# Reshaping a nanobody against a Paracoccus SCP domain-containing protein

The target is an SCP domain-containing protein from Paracoccus, or possibly one domain of it: MVLGAFLGFLAAPALADEGARISTKSVSGNAVRSGTVTCYQTSMRENEAAVRATNATRQARGLSPLKPNPDLAAAAARHACDMAKRGVMSHNGSKSKGPMQRLKKEGYRPSIAAENIAAGPWGQDRVLVEWARSSGHLANILIPQVRHYGIGKAVGADGKTVYWAAVYSAPR

The starting binder is a nanobody: DVQLVESGGGLVQPGGSLRLSCAASESTFSTNVWAWYRQGPGEQRELVAVINSNGYTWYADSVKGRFTISRDNAKNMVYLLMSNLRPEDTAVYYCNRIDAKPWGQGTQVTVSS

The predicted pose of the binder on its target:
Amino acid sequence: MVLGAFLGFLAAPALADEGARISTKSVSGNAVRSGTVTCYQTSMRENEAAVRATNATRQARGLSPLKPNPDLAAAAARHACDMAKRGVMSHNGSKSKGPMQRLKKEGYRPSIAAENIAAGPWGQDRVLVEWARSSGHLANILIPQVRHYGIGKAVGADGKTVYWAAVYSAPR
Amino acid sequence: DVQLVESGGGLVQPGGSLRLSCAASESTFSTNVWAWYRQGPGEQRELVAVINSNGYTWYADSVKGRFTISRDNAKNMVYLLMSNLRPEDTAVYYCNRIDAKPWGQGTQVTVSS
């Protein structure tokens, strides 16, 4: 049996439209569409746990902590779902060009937006560690101006690949 | 500033239900994220339920499955339907925009036999 290549932990930061320095790395993902995708509404507890881990990294650099925010969580969850449905890793969505537009669609008024994405057979703790270890993803985590955080996940059609998105932003 | 008027609290037996209402005078009501918080005696105020402008909801684990937040943008109202109430749900309940001040007076919920 030839399994489609596991996209190891491939993660890419996003370039936001306005007033933000972001780095982008498009990654290609090959997903086997043999079933239905599973899209999640990540819980308050999951977002609180993710922000605590992210804030440990920020605190080590003297930065202000982020707060979990339901608009960012909703935007992240919808994007993870979109990536899972399409079987691709990209900051571009099927109906959006990046996290800035996705946040505006949620009713958030962003001054800055950045995004980390990942795909692989891993839980939240592993993904958060890998983002902190990657210079491009770490740069998004360490943006001094961001105040809010949200994380989302979805499982691809193969039932094994989990697509993750984390969104970092501040209101205008 | 926003004015917040919470209502619908009262004394209820364990297992009972109550519907809280929040009237908010806020020109941007429909674009805000609204939340219910509660504060028991001597405790810090804790986030209970959240609803964003698109209907995305969060719940604290302690109330998940028992409480339902909703909003009516036409009336500038936020609601909290509380079911299967327990003594530990006893608190003053407040509504507000997420992470915002100032607070309203709140409405007392007491769950006791």
């Amino acid at each position: 049996m030839v399994l489609g290549a596991f996209l190891g932990f491939l993660a890419a930061p996003a370039l936001a439209d306005e007033g933000a320095r972001i780095s982008t790395k498009s990654v290609s993902g090959n997903a086997v569409r043999s079933g239905t995708v599973t899209c999640y509404q990540t819980s308050m507890r999951e977002n609180e746990a993710a922000v605590r881990a992210t804030n440990a990294t920020r605190q080590a650099r003297g930065l202000s902590p982020l707060k979990p925010n339901p608009d960012l969580a909703a935007a992240a969850a919808r994007h993870a779902c979109d990536m899972a449905k399409r079987g691709v890793m990209s900051h571009n969505g099927s109906k959006s060009k990046g996290p800035m537009q996705r946040l505006k669609k949620e009713g958030y008024r962003p001054s800055i937006a950045a995004e980390n994405i990942a795909a692989g057979p891993w839980g939240q703790d592993r993904v958060l560690v890998e983002w902190a270890r990657s210079s491009g993803h770490l740069a998004n985590i360490l943006i001094p101006q961001v105040r809010h955080y949200g994380i989302g996940k979805a499982v691809g059609a193969d039932g094994k690949t989990v697509y993750w998105a984390a969104v970092y932003s501040a209101p205008r | 500033d926003v004015q917040l008027v919470e209502s619908g609290g009262g004394l209820v037996q364990p297992g009972g239900s109550l519907r809280l209402s929040c009237a908010a005078s806020e020109s941007t009501f429909s674009t805000n994220v609204w939340a219910w918080y509660r504060q028991g005696p001597g405790e810090q105020r804790e986030l209970v339920a959240v609803i964003n402008s698109n209907g995305y909801t969060w719940y604290a684990d302690s109330v998940k499955g028992r409480f339902t937040i909703s909003r009516d943008n036409a009336k500038n109202m936020v609601y909290l339907l509380m079911s299967n109430l327990r003594p530990e749900d006893t608190a003053v309940y407040y509504c507000n925009r997420i992470d915002a001040k100032p607070w309203g007076q709140g409405t007392q919920v007491t769950v006791s036999s």

Numbering runs sequentially along each chain, without an antibody scheme. The nanobody initially engages the target mainly through its CDR2 loop, meeting loops and helices around target residues Gln41 to Asn47, Pro68 to Ala74, Lys105 and Glu106.

All structures and binding changes here are computed predictions, not measurements. Each mutant is built from, and compared with, the best design so far, called the current lead.

## Asparagine 52 to glycine

Asn52 in CDR2 hydrogen-bonds to the target's Asp71 and Glu106. Is the binder improved by glycine here?

It appears not; predicted binding worsens sharply, and no reliable pose emerges. Glycine probably sacrifices the bridge between these acids while loosening the loop.

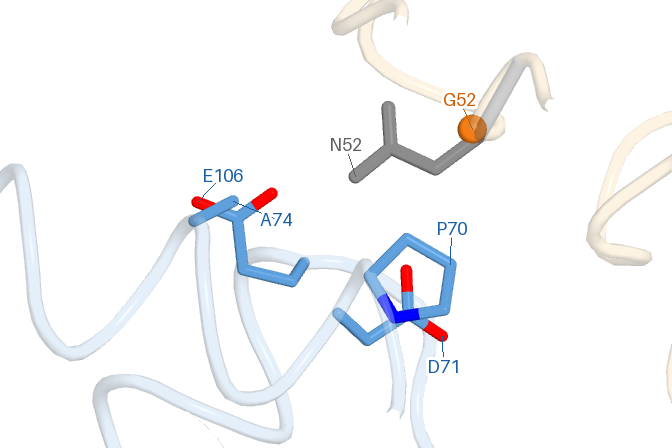
Asparagine 52 to glycine, overlaid on the lead's pose near target Asp71 and Glu106, with the old side chain gray, the new orange and target residues blue. In every panel, a dashed line is a polar contact in that particular model; some don't hold up in repeat predictions, and the text doesn't count them.

## Serine 53 to valine, tyrosine 59 to arginine

Ser53 hydrogen-bonds to the backbone of target Glu106, while its CDR2 neighbor Tyr59 grazes target Met44. What do valine and arginine do to binding?

They greatly weaken it in the prediction, leaving the pose uncertain. Valine lacks serine's hydroxyl and arginine adds charge, but their effects cannot be separated.

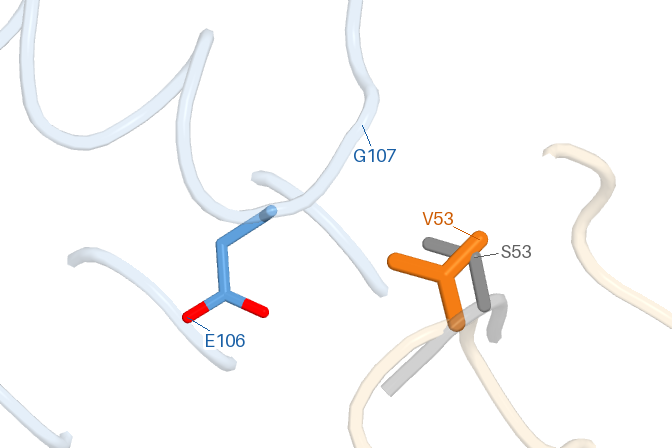
Serine 53 to valine, beside target Glu106 and Gly107.

## Isoleucine 98 to leucine

Ile98 in CDR3 makes no consistent target contact. Would you classify leucine as enhancing, neutral or detrimental?

Enhancing, by the prediction, and this mutant becomes the current lead. Leu98 packs against target Pro70. Branching farther from the backbone probably lets the same hydrophobic bulk reach the proline ring.

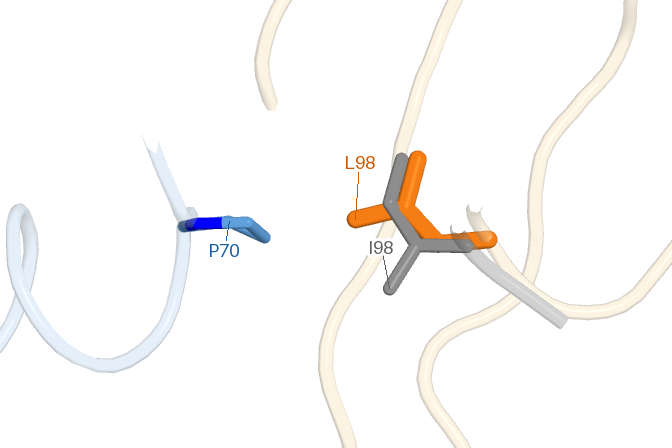
Isoleucine 98 to leucine, beside target Pro70.

## Valine 50 to isoleucine, asparagine 52 to glycine

Val50 in CDR2 rests on target Pro70, and Asn52 links the target's two acids. Does this pair of substitutions weaken binding?

Yes, severely in the model, which finds no convincing pose. Gly52 was already damaging alone, so we learn little about isoleucine except that it offers no rescue.

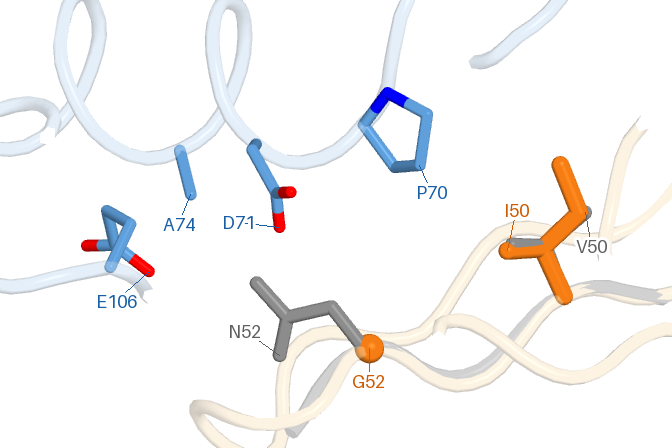
Valine 50 to isoleucine and asparagine 52 to glycine, overlaid on the lead's pose near target Pro70, Asp71 and Glu106.

## Valine 50 to aspartate, asparagine 54 to alanine

Val50 covers target Pro70, while Asn54 in CDR2 hydrogen-bonds to target Glu106 and the Lys105 backbone. Do aspartate and alanine bring stronger binding?

No, predicted binding falls steeply, without a dependable pose. Burying charge against proline could be responsible, as could losing the amide's hydrogen bonds.

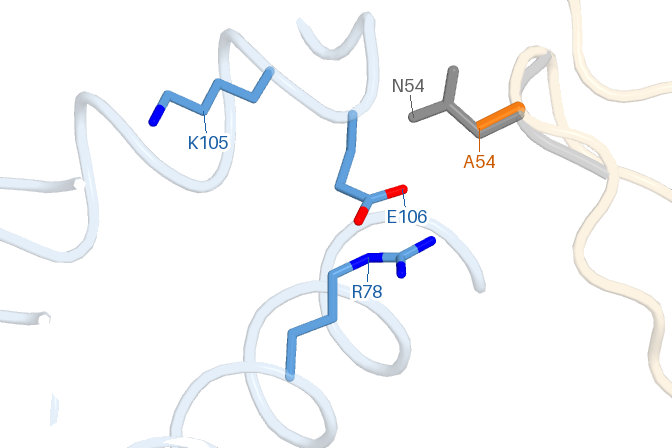
Asparagine 54 to alanine, overlaid on the lead's pose near target Arg78, Lys105 and Glu106.

## Aspartate 99 to asparagine

Asp99 in CDR3 only brushes target Lys67. Is the binder improved by asparagine?

It appears not; modelled binding is much worse and the pose unresolved. Attraction to the lysine may matter, but so slight a contact does not explain the loss.

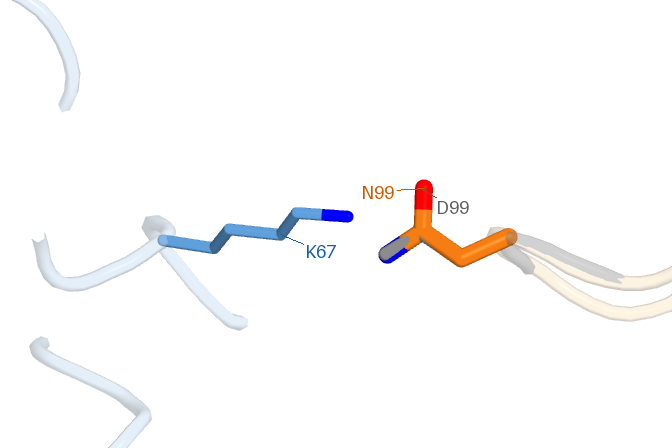
Aspartate 99 to asparagine, overlaid on the lead's pose near target Lys67.

## Tyrosine 56 to threonine

Tyr56 in CDR2 lies against the target's Gln41, Pro70, Ala73 and Ala74 and hydrogen-bonds to its Thr42 backbone. What does threonine do?

It weakens predicted binding dramatically. Thr56 merely skims target Ala74 and Arg78, the nanobody shifts, and binder residues 52 to 54 each lose a hydrogen bond to target Lys105 or Glu106. The ring seems to position the whole loop.

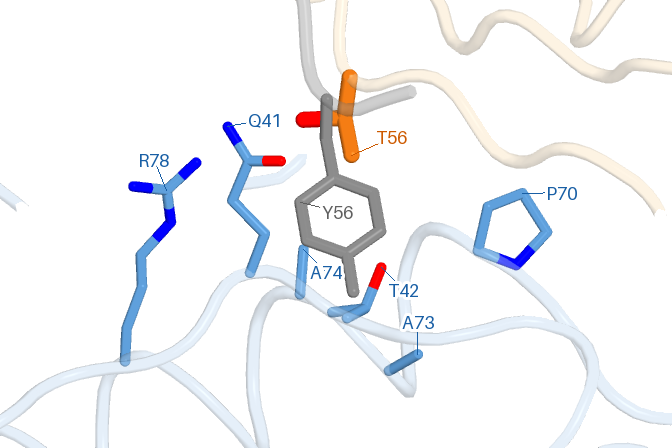
Tyrosine 56 to threonine, near target Gln41, Pro70, Ala73, Ala74 and Arg78.

## Tyrosine 56 to tryptophan, tyrosine 59 to lysine

Tyr56 covers the target's Pro70 and nearby alanines, whereas Tyr59 hardly reaches target Met44. Are tryptophan and lysine together enhancing, neutral or detrimental?

Strongly detrimental in the prediction, with no trustworthy pose. Tryptophan may be too bulky, though this is also the second setback involving positive charge at binder position 59.

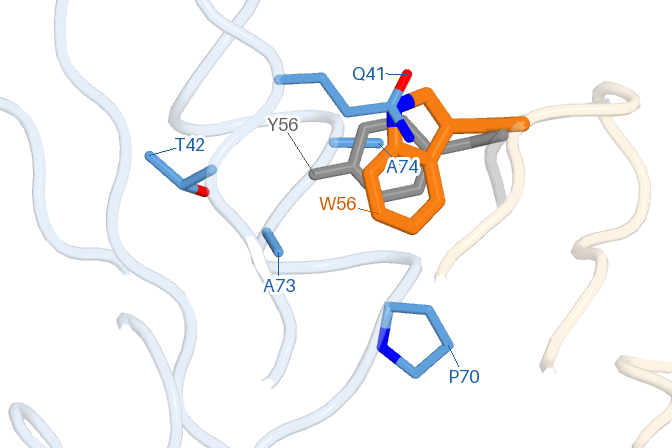
Tyrosine 56 to tryptophan, overlaid on the lead's pose near target Gln41, Pro70, Ala73 and Ala74.

## Valine 33 to serine, asparagine 54 to arginine

Val33 in CDR1 packs against target Pro70, and Asn54 bonds to target Lys105 and Glu106. Do serine and arginine weaken binding?

No, they are predicted to strengthen it, and both carry forward. Ser33 lightly touches target Pro70 and Asp71. Arg54 keeps the bond to the target's Lys105 backbone and lies against Glu106, whose negative charge may offset repulsion from nearby target Arg78. Either substitution could supply the gain.

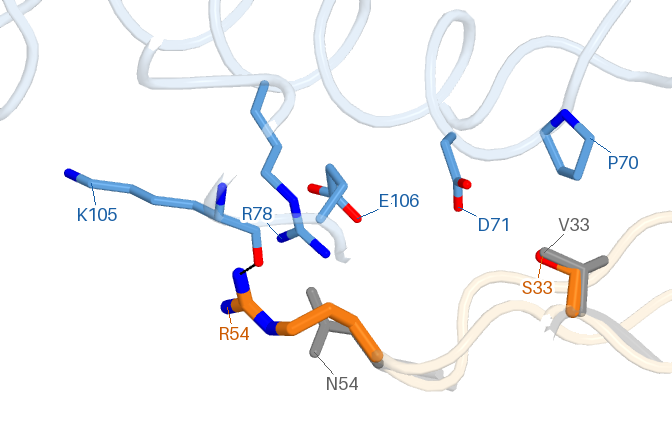
Valine 33 to serine and asparagine 54 to arginine, near target Pro70, Asp71, Arg78, Lys105 and Glu106.

## Tyrosine 59 to leucine

Tyr59 still just grazes target Met44. Does leucine bring stronger binding?

No; predicted binding roughly matches the current lead, which stays. Leu59 is equally peripheral, suggesting the ring is dispensable. A salt bridge that the lead makes between binder Asp99 and target Lys67 disappears without evident cost.

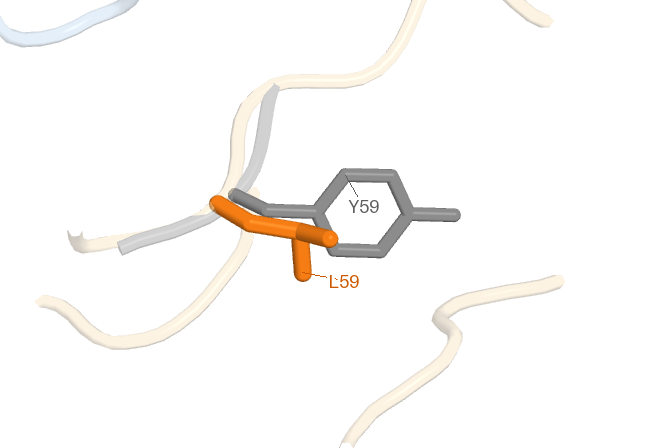
Tyrosine 59 to leucine, with no target residue close enough to draw.

## Serine 33 to valine, tryptophan 58 to tyrosine

Ser33 sits lightly by target Pro70 and Asp71. Trp58 in CDR2 hydrogen-bonds to the target's Thr42 backbone and packs against Ser43, Met44, Asn47, Pro68 to Pro70, and Ala73. Is the binder improved by these substitutions?

It appears not; predicted binding drops sharply, with no settled pose. Earlier leads tolerated Val33, so suspicion falls on Tyr58, whose smaller ring probably cannot fill the site.

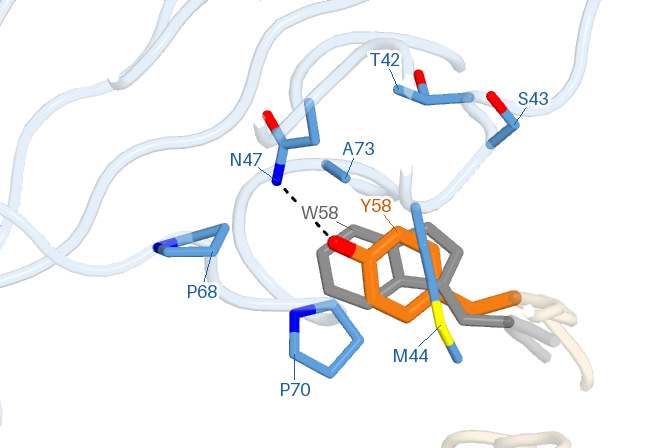
Tryptophan 58 to tyrosine, among target Thr42, Met44, Asn47, Pro68 and Pro70.

## Serine 53 to phenylalanine, tryptophan 58 to tyrosine

Ser53 bonds to the target's Glu106 backbone, and Trp58 spans its broad patch. What do phenylalanine and tyrosine do to binding?

They weaken it greatly in the model, and no credible pose appears. Tyr58 is common to this mutant and the previous one, making it the likelier cause.

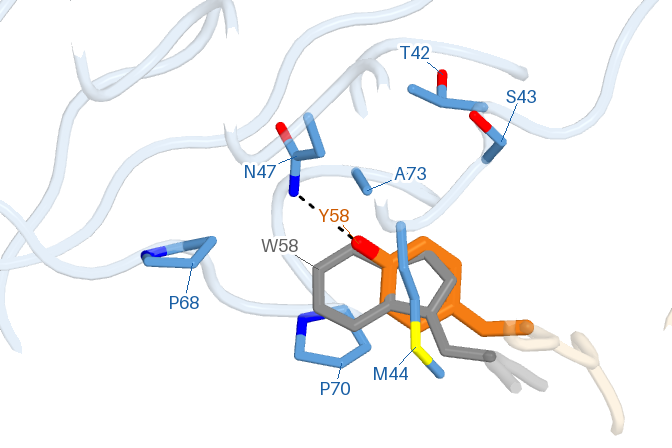
Tryptophan 58 to tyrosine, near target Ser43, Met44, Pro70 and Ala73.

## Serine 53 to proline, tyrosine 56 to arginine

Ser53 holds the target's Glu106 backbone, while Tyr56 covers its Ala73 and Ala74. Are proline and arginine enhancing, neutral or detrimental?

Highly detrimental, as predicted binding collapses and the pose becomes uncertain. Proline may distort CDR2, or arginine may suit the largely nonpolar patch poorly.

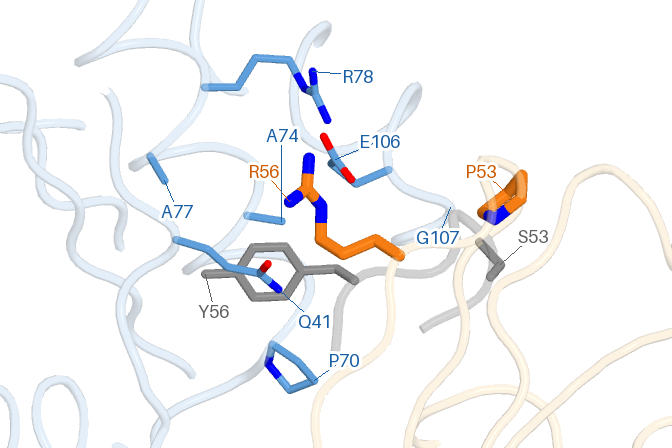
Serine 53 to proline and tyrosine 56 to arginine, near target Pro70, Ala74, Arg78 and Glu106.

## Serine 33 to valine, tyrosine 56 to asparagine

Ser33 brushes target Pro70 and Asp71, and Tyr56 packs between target Gln41 and Ala74. Do valine and asparagine weaken binding?

Yes, the prediction says they do. Val33 regains target Pro70 and binder Asp99 packs against target Lys67, but Asn56 only grazes target Gln41, Ala74 and Glu106. Binder Asn52 loses its bond to Glu106, as with Thr56, again suggesting that the ring steadies the loop.

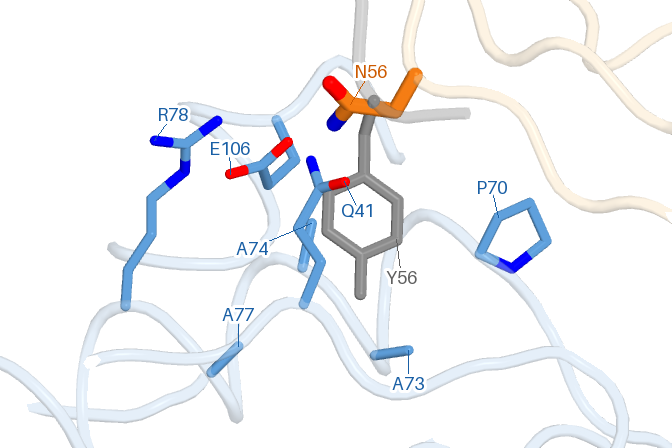
Tyrosine 56 to asparagine, near target Gln41, Ala73, Ala74 and Glu106.

## Serine 53 to phenylalanine, tyrosine 56 to phenylalanine

Ser53 and Tyr56 hydrogen-bond to the target backbone at Glu106 and Thr42 respectively, and Tyr56 also packs around target Ala73. Do two phenylalanines bring stronger binding?

Yes, stronger binding is predicted, and this becomes the current lead. Both hydrogen bonds go, but Phe56 keeps the ring's packing and Phe53 lies against target Glu106 and Gly107. Binder Thr31 gains a bond to the Gly107 backbone, while framework Leu47 leaves target Met44. Packing apparently outweighs the lost hydroxyls, though neither substitution can claim the gain alone.

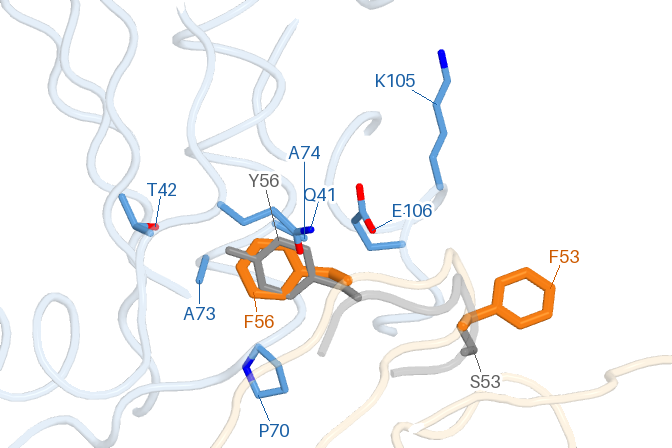
Serine 53 and tyrosine 56 to phenylalanine, near target Gln41, Pro70, Ala73, Ala74 and Glu106.

## Asparagine 52 to threonine, arginine 54 to asparagine

Asn52 bridges target Asp71 and Glu106. Arg54 now packs against target Arg78, Lys105 and Glu106, forming a salt bridge with the last. Is the binder improved by threonine and asparagine?

It appears not; predicted binding is far worse, with no reliable pose. Earlier leads tolerated Asn54, so threonine's shorter reach toward the acids is the likelier problem.

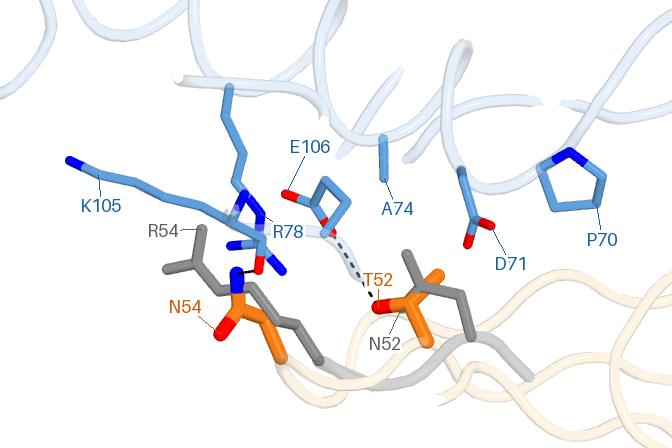
Asparagine 52 to threonine and arginine 54 to asparagine, near target Asp71, Arg78, Lys105 and Glu106.

## Arginine 54 to tyrosine, phenylalanine 56 to leucine

Arg54 pairs with target Glu106, and Phe56 covers target Gln41, Pro70, Ala73 and Ala74. What do tyrosine and leucine do to binding?

They weaken predicted binding severely, leaving the pose in doubt. Losing the salt bridge, the flat ring or both could explain it.

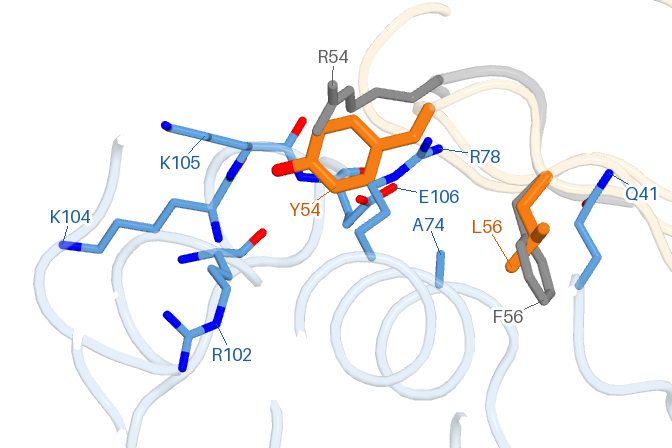
Arginine 54 to tyrosine and phenylalanine 56 to leucine, overlaid on the lead's pose near target Gln41, Ala74, Arg78 and Glu106.

## What this target wants

The best design carries Ser33, Phe53, Arg54, Phe56 and Leu98: DVQLVESGGGLVQPGGSLRLSCAASESTFSTNSWAWYRQGPGEQRELVAVINFRGFTWYADSVKGRFTISRDNAKNMVYLLMSNLRPEDTAVYYCNRLDAKPWGQGTQVTVSS

Its interface is modelled confidently, and its predicted binding is far better than the starting nanobody's.

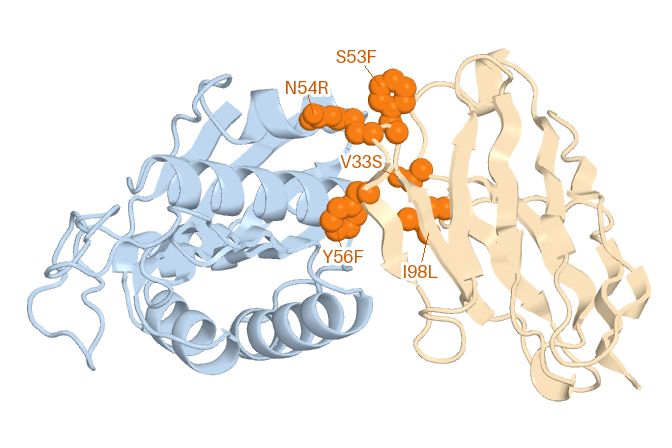
The final complex, with the target pale blue, the binder pale orange and side chains that differ from the start as orange spheres.

The predictions favor a CDR2-centered grip around target Pro70, with tryptophan at binder position 58, a six-membered aromatic ring at 56, and hydrophobic Val50 and Leu98. Beside this core, they favor Asn52 bridging target Asp71 and Glu106. Supporting that bridge, though introduced only in paired substitutions, are Ser33 bonding to target Asp71, Arg54 pairing with Glu106, and Phe53 covering Glu106 and Gly107. At the edges, binder Asp61 and Asp99 meet target Arg45 and Lys67.

The predictions argue against shrinking binder positions 52 or 58, removing the ring at 56, or replacing Asp99 with asparagine. Position 59 accepts leucine, while positive charge there remains suspect.